Mutating a minibinder against a BLUF domain-containing protein

The binder covers a surface formed by two exposed strands and the neighbouring helical residues of its target, a BLUF domain-containing protein from Catalimonadaceae. The binder itself is a miniprotein of 81 residues.

Target sequence: MLNDIYALSYISIALEEFDEPKLKALAQHAIQKNKRLDISGYLCFMHNMFFQYLEGSKTEVVDLMNEIEMDIRHQVINLIHFGSIKERKFLGWSMRYLDDGELSSIHLEDMLNWIFTSMQTEDIPLALLKEKVHIMVDQIKTLRGNKTIN

Starting binder sequence: RRERRERLEGVEVTIYEDDGRVKFVIRFPDGTIIELSIPLKPSDDPDVTYVVDASVVADNGEPVIKITRQLVRRRRRRRRR

In silico complex, binder last:
């Protein structure tokens, strides 16, 4: 009876240079593709890292994630399957690219740095990592004014 | 090639190597799955190597992935004179 909306997020390290025009072009391509696939979410890029959240049908989301993982322009280092969720969190965002200004306004820089640093240190606290990514999703949700489609 | 499975604090962790990386699949009781992928070689710099050993331990009642990563940057080696 419930629509099975599947959600996941990932963090990756860029393996080539991404300037703002290149990021916007990437985002425009993603918007067109995600609209066709009925996938919603957002994309962040900061300190040579991508953070992306995707929600939609499980088949489409998993297939898209497989394509993303095969893209040689970056290396995925963290993937979180939230599984089935009750409803979309970002309906109307076929793909919202969040620039540095938006990320700074909600203070996500420190959280992304924490996650990246944790993968380079001796200890990765699993429950805290899960909590941090959930907080990131919730914090980005606060940027929604209304249900605008980009 | 070789999987290691550990269970701690209700979390199940599978640890294996694939494609030059150490990979973790972490399954939480609520059904959340986290996959981590950490390079055996942290960069393409040929002068950097490392040894990675990974396990899951309890720290203050919480499961923690312990990664011992010794980054060995190639330095000028002492030469016998």
């Amino acid at each position: 009876m419930l629509n099975d909306i599947y959600a996941l997020s990932y963090i990756s390290i860029a393996l080539e240079e991404f300037d703002e025009p290149k990021l916007k072009a990437l985002a425009q391509h993603a918007i067109q593709k995600n609209k066709r696939l009925d996938i919603s979410g957002y994309l962040c890029f900061m300190h040579n890292m991508f953070f992306q959240y995707l929600e939609g049908s499980k088949t489409e989301v998993v297939d898209l994630m497989n394509e993303i993982e095969m893209d040689i322009r970056h290396q995925v280092i963290n993937l979180i399957h939230f599984g089935s969720i009750k409803e979309r969190k970002f309906l109307g965002w076929s793909m919202r690219y969040l620039d540095d200004g938006e990320l700074s306004s909600i203070h996500l820089e420190d959280m992304l740095n924490w996650i990246f640093t944790s993968m380079q240190t001796e200890d990765i606290p699993l429950a805290l990592l899960k909590e941090k990514v959930h907080i990131m999703v919730d914090q980005i949700k606060t940027l929604r004014g209304n249900k605008t489609i980009n | 090639r070789r999987e290691r499975r550990e269970r701690l604090e209700g979390v199940e962790v599978t640890i294996y190597e694939d494609d030059g990386r150490v990979k973790f699949v972490i399954r939480f009781p609520d059904g959340t799955i986290i996959e981590l992928s950490i390079p055996l070689k942290p960069s393409d710099d040929p002068d950097v190597t490392y040894v990675v050993d990974a396990s899951v331990v309890a720290d203050n009642g919480e499961p923690v992935i312990k990664i011992t990563r010794q980054l060995v940057r190639r330095r000028r080696r002492r030469r016998r004179r």

All structures and binding outcomes here are computed, and none has been checked by experiment. Each design is made from the best design so far and compared with it.

1. Problem: Binder Thr32, on the fourth strand, rests against target Lys130. What follows from mutating threonine 32 to valine? Solution: Predicted affinity rises, and the mutation is kept. Val32 touches the same lysine. A methyl replaces the hydroxyl, which probably suits the hydrocarbon stem of the lysine better. Elsewhere, binder Ile34 gains contact with target Leu129, while binder Ile67 and Arg69 lose contacts.

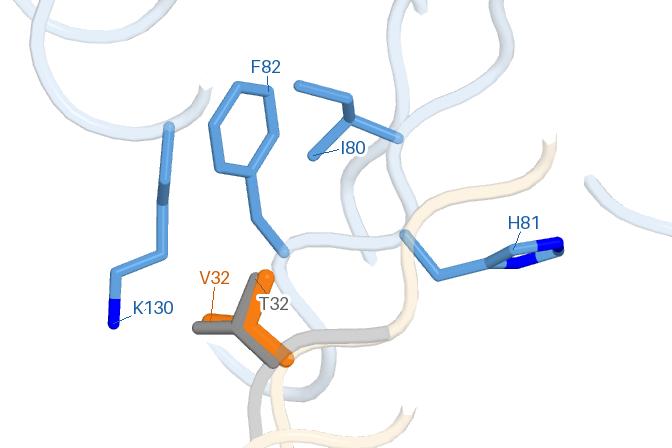
Threonine 32 to valine, with the old side chain gray, the new one orange, and target Ile80, His81, Phe82 and Lys130 blue. Only one of the repeated predictions is pictured each time, with dashes for its possible hydrogen bonds; the text follows the consensus of the predictions, so the two can differ.

2. Problem: On the same strand, binder Glu35 pairs its backbone with target Leu79 and hydrogen bonds to target His81, but sits near the like charge of target Glu69. What does glutamate 35 to isoleucine do? Solution: Predicted affinity stays about level, so Glu35 remains. Ile35 retains the backbone bond and packing with target Leu79. Relief from repulsion may be offset by the lost histidine bond.

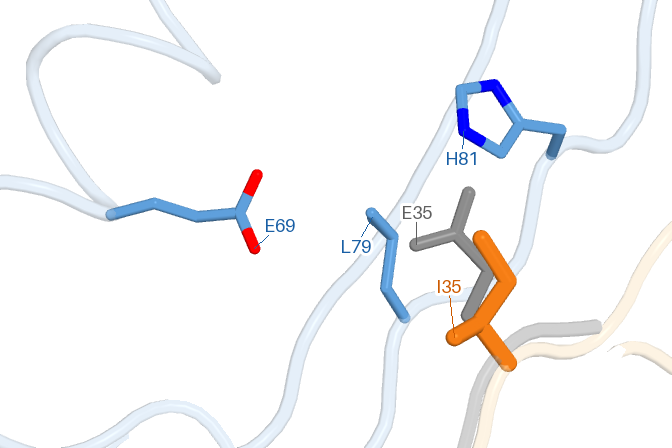
Glutamate 35 to isoleucine, beside target Glu69, Leu79 and His81.

3. Problem: Binder Ile34, also on the fourth strand, nestles among target Ile80, Leu129 and Lys130. How does isoleucine 34 to methionine fare? Solution: This design is predicted to bind more tightly and becomes the best design so far. Met34 has the same partners, so the contacts alone do not explain the gain. Its longer, flexible side chain may fit this largely nonpolar patch more comfortably.

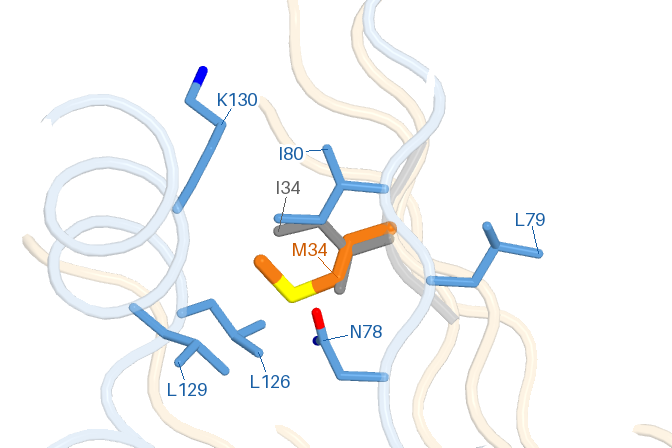
Isoleucine 34 to methionine, among target Ile80, Leu126, Leu129 and Lys130.

4. Problem: Binder Val56, on the fifth strand, only grazes target Leu126. What comes of valine 56 to isoleucine? Solution: Predicted affinity hardly moves, and valine stays. Ile56 still just brushes the leucine, so the extra carbon apparently adds little packing. Binder Arg69 gains hydrogen bonds to the target backbone, without evident benefit.

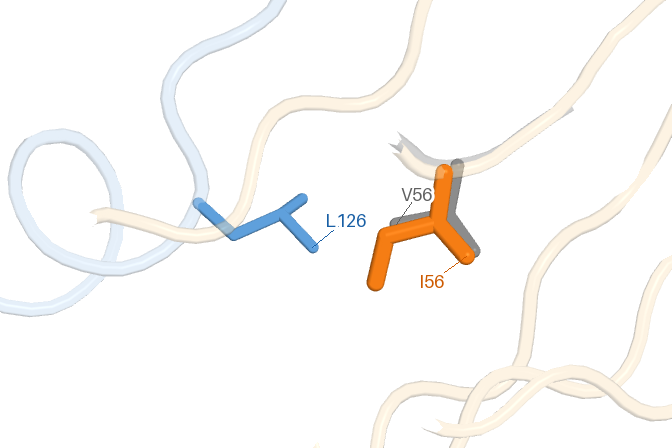
Valine 56 to isoleucine, near target Leu126.

5. Problem: Binder Lys66, on the sixth strand, lies against target Asp123. What is the effect of lysine 66 to proline? Solution: Predicted affinity falls sharply, and the mutation is dropped. The binder can no longer be placed reliably on the target. Proline lacks an amide hydrogen and restricts the backbone, so it probably distorts the strand where binder Ile65 and Ile67 pair with target Ile124 and Glu122.

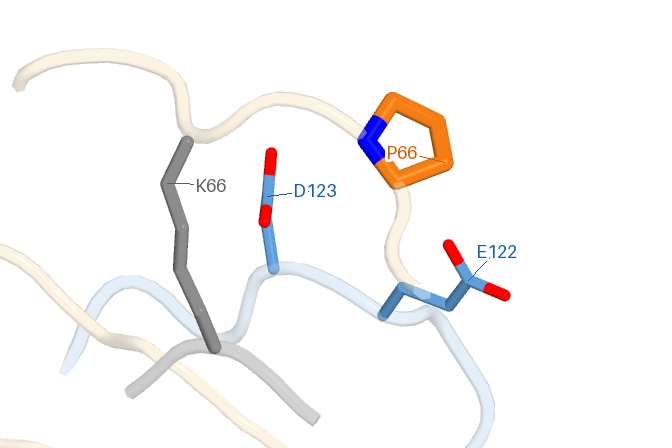
Lysine 66 to proline, laid onto the earlier design's pose beside target Glu122 and Asp123.

6. Problem: Binder Ile65 shares a backbone hydrogen bond with target Ile124 and presses against both that residue and target Leu126. What happens with isoleucine 65 to leucine? Solution: Predicted affinity is essentially unchanged, and Ile65 is retained. Leu65 preserves these contacts, which suggests that either branching pattern fits this hydrophobic spot.

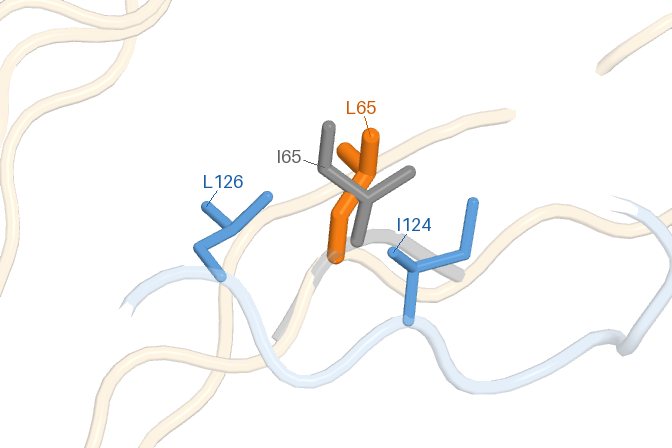
Isoleucine 65 to leucine, against target Ile124 and Leu126.

7. Problem: Binder Glu35 lies along target Leu79 near target Glu69, and binder Ile65 meets target Ile124 and Leu126. What if glutamate 35 to isoleucine and isoleucine 65 to leucine come together? Solution: The pair is expected neither to help nor to hurt, and is not kept. Both new residues maintain the backbone bonds and packing, and the like-charge contact disappears. Two individually neutral mutations seem to draw nothing from each other.

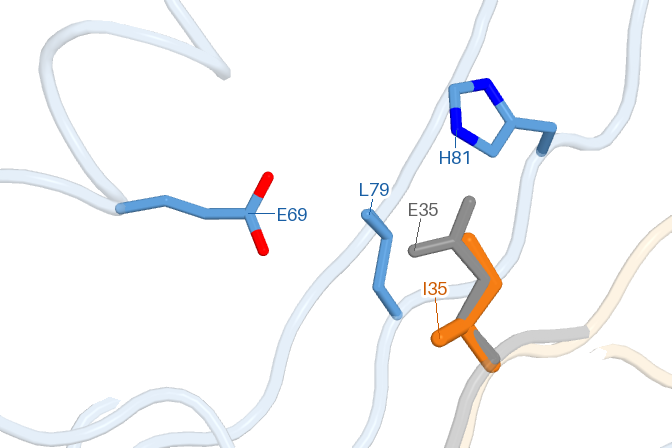
Glutamate 35 to isoleucine, with target Glu69, Leu79 and His81.

8. Problem: From the third strand, binder Phe28 covers target Leu126 and Lys130. Where does phenylalanine 28 to valine lead? Solution: The design is predicted to bind far more weakly, so Phe28 stays. Val28 merely skims target Val133, and the binder shifts. Binder Val32 leaves target Lys130, and binder Ile67 loses its backbone bond to target Glu122. Valine is probably too short to replace a ring that steadies the whole interface.

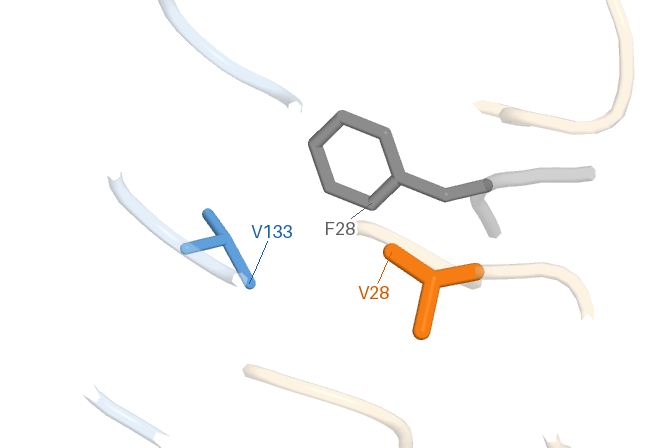
Phenylalanine 28 to valine near target Val133, with the old binder laid onto the new pose.

9. Problem: Binder Ile65 contacts target Ile124 and Leu126, while binder Lys66 contacts target Asp123. What do isoleucine 65 to glutamine and lysine 66 to arginine do together? Solution: Predicted affinity decreases steeply, and the pair is discarded. No dependable model of the complex emerges. A polar amide against hydrophobic side chains is a plausible cause, but this design alone cannot separate the two mutations.

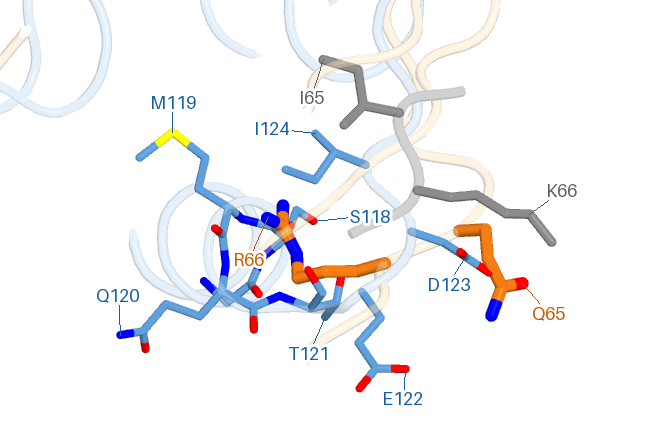
Isoleucine 65 to glutamine and lysine 66 to arginine, laid onto the earlier design's pose near target Glu122, Asp123 and Ile124.

10. Problem: Binder Arg1, in a terminal loop, has no lasting target contact, and binder Lys66 touches target Asp123. How about arginine 1 to serine with lysine 66 to arginine? Solution: Predicted affinity increases, and both mutations are carried forward. Ser1 finds no steady partner, whereas Arg66 forms a salt bridge with target Asp123, and binder Ile67 regains contact with target Ile124. The bridge is a likely contributor, though neither mutation is tested alone. Since Arg66 is tolerated here, suspicion in design 9 falls on Gln65.

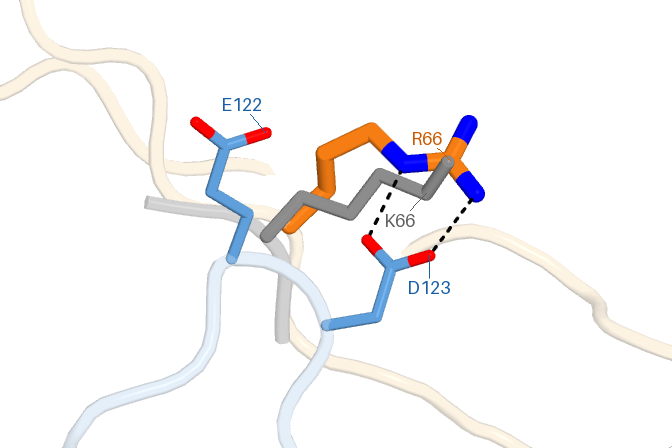
Lysine 66 to arginine, beside target Glu122 and Asp123.

11. Problem: Binder Ile65 still sits against target Ile124 and Leu126. What results from isoleucine 65 to glutamate? Solution: The mutation is expected to hurt badly and is left behind. The binder's placement becomes too uncertain to read contacts from. Burying a carboxylate against nonpolar residues is probably costly, and nearby target Asp123 may add repulsion.

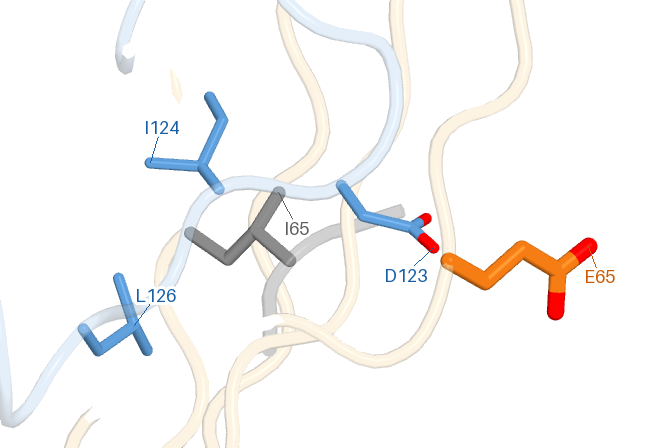
Isoleucine 65 to glutamate, laid onto the earlier design's pose by target Asp123, Ile124 and Leu126.

12. Problem: Binder Pro42 lies in a loop with no regular target partner, while binder Ile65 touches target Ile124 and Leu126. What do proline 42 to glutamate and isoleucine 65 to leucine bring? Solution: Predicted affinity holds steady, and neither is adopted. Glu42 only just reaches target Gln120, and Leu65 keeps the contacts of isoleucine. Binder Arg69 again gains hydrogen bonds to the target backbone, which appear to count for little.

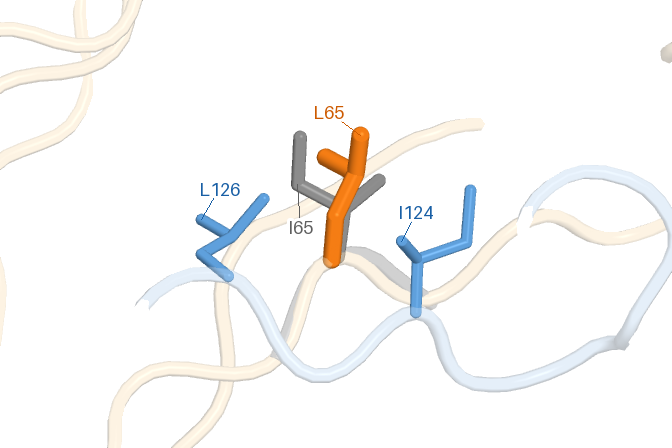
Isoleucine 65 to leucine, with target Ile124 and Leu126.

13. Problem: Binder Glu12, on the second strand, makes no persistent target contact, unlike binder Ile65 with target Ile124 and Leu126. How does glutamate 12 to aspartate fare alongside isoleucine 65 to leucine? Solution: The design is predicted to bind about as tightly, so the best design so far stands. Asp12 likewise lacks a partner, and Leu65 meets the same two residues. Both mutations conserve side-chain chemistry, which may be why little changes.

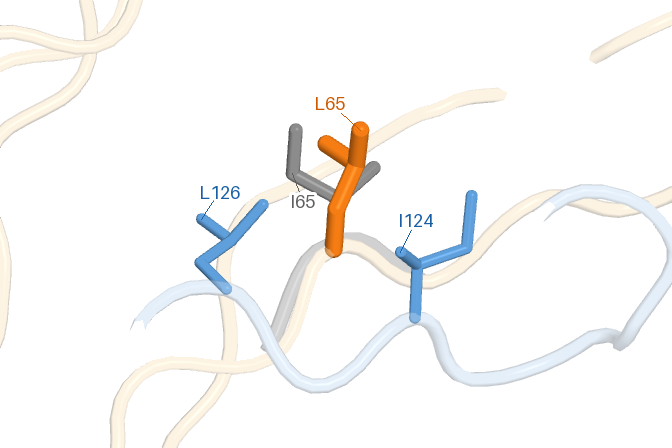
Isoleucine 65 to leucine, next to target Ile124 and Leu126.

14. Problem: Binder Glu35 contacts target Leu79 and His81, close to target Glu69. With binder Met34 and Arg66 now present, what does glutamate 35 to isoleucine do? Solution: There is no clear change in predicted affinity, and Glu35 stays. Ile35 holds on to target Leu79 but sheds both the repulsion and the histidine bond, apparently the same even trade as in design 2.

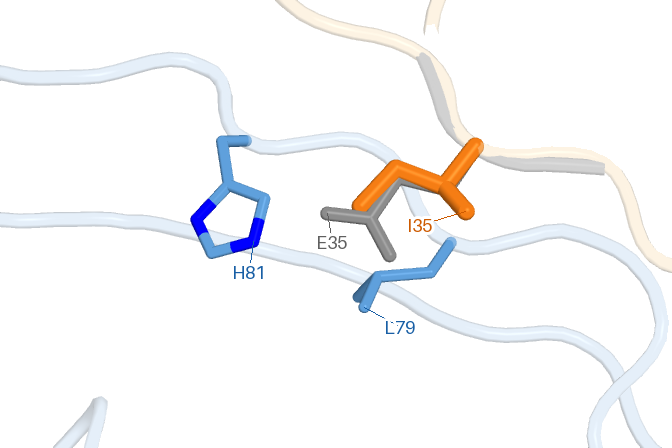
Glutamate 35 to isoleucine, beside target Leu79 and His81.

15. Problem: Binder Ser37, on the fourth strand, pairs its backbone with target Ile77, and binder Ile65 leans on target Ile124 and Leu126. What follows from serine 37 to isoleucine with isoleucine 65 to histidine? Solution: Predicted affinity falls a long way, and both are dropped. Ile37 keeps the backbone bond and adds packing against target Val76 and Ile77, but His65 has no stable contact. The binder shifts, and its Pro63 loses a backbone bond to target Leu126. The other polar replacements at position 65 make histidine the likelier cause, although Ile37 is never tested alone.

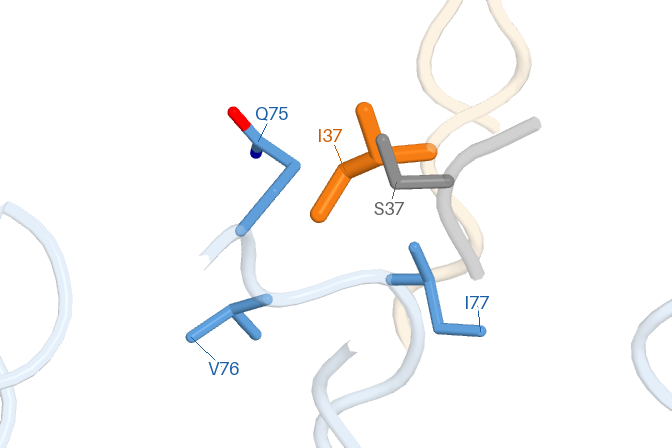
Serine 37 to isoleucine, by target Gln75, Val76 and Ile77.

16. Problem: Binder Val32 touches target Lys130, and binder Glu35 contacts target Leu79 and His81 near target Glu69. What happens with valine 32 to threonine and glutamate 35 to lysine? Solution: Predicted affinity is much the same, and the pair is not kept. Thr32 still meets target Lys130, while Lys35 stays on target Leu79 without the repulsion or the histidine bond. Given design 1, a loss at position 32 might mask a gain at 35, but the two effects cannot be separated.

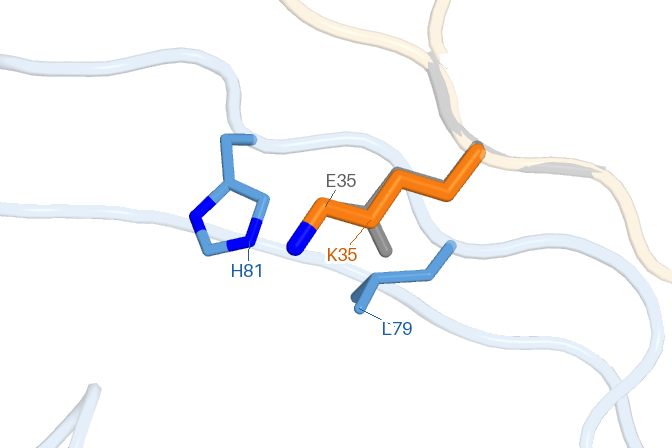
Glutamate 35 to lysine, beside target Leu79 and His81.

The best design overall is design 10, which carries arginine 1 to serine, threonine 32 to valine, isoleucine 34 to methionine and lysine 66 to arginine. It is predicted to bind far more tightly than the start, through a confidently modelled interface.

Final binder sequence: SRERRERLEGVEVTIYEDDGRVKFVIRFPDGVIMELSIPLKPSDDPDVTYVVDASVVADNGEPVIRITRQLVRRRRRRRRR

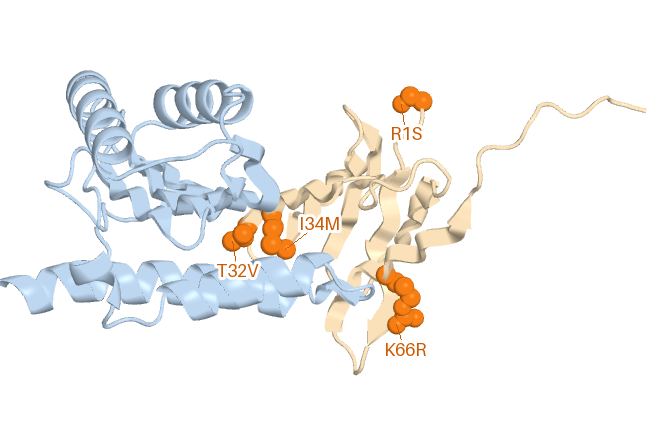
The whole final complex, with the target pale blue, the binder pale orange, and side chains that differ from the start as orange spheres.

What does this target want from a binder? The predictions favor backbone pairing along both of its exposed strands. Binder Ile33, Glu35 and Ser37 bond to target His81, Leu79 and Ile77, while binder Pro63, Ile65 and Ile67 bond to target Leu126, Ile124 and Glu122.

Between these edges, the predictions favor nonpolar binder side chains over target Ile80, Ile124, Leu126, Leu129 and the stem of Lys130: a large phenylalanine at 28, valine at 32, methionine at 34, and isoleucine or leucine at 65. Salt bridges join binder Asp30 to target Lys130 and binder Arg66 to target Asp123, though neither is tested in isolation. Binder position 35 tolerates quite different side chains. The changes to avoid, by these predictions, are a small residue at 28, proline at 66, and a polar or charged side chain at 65.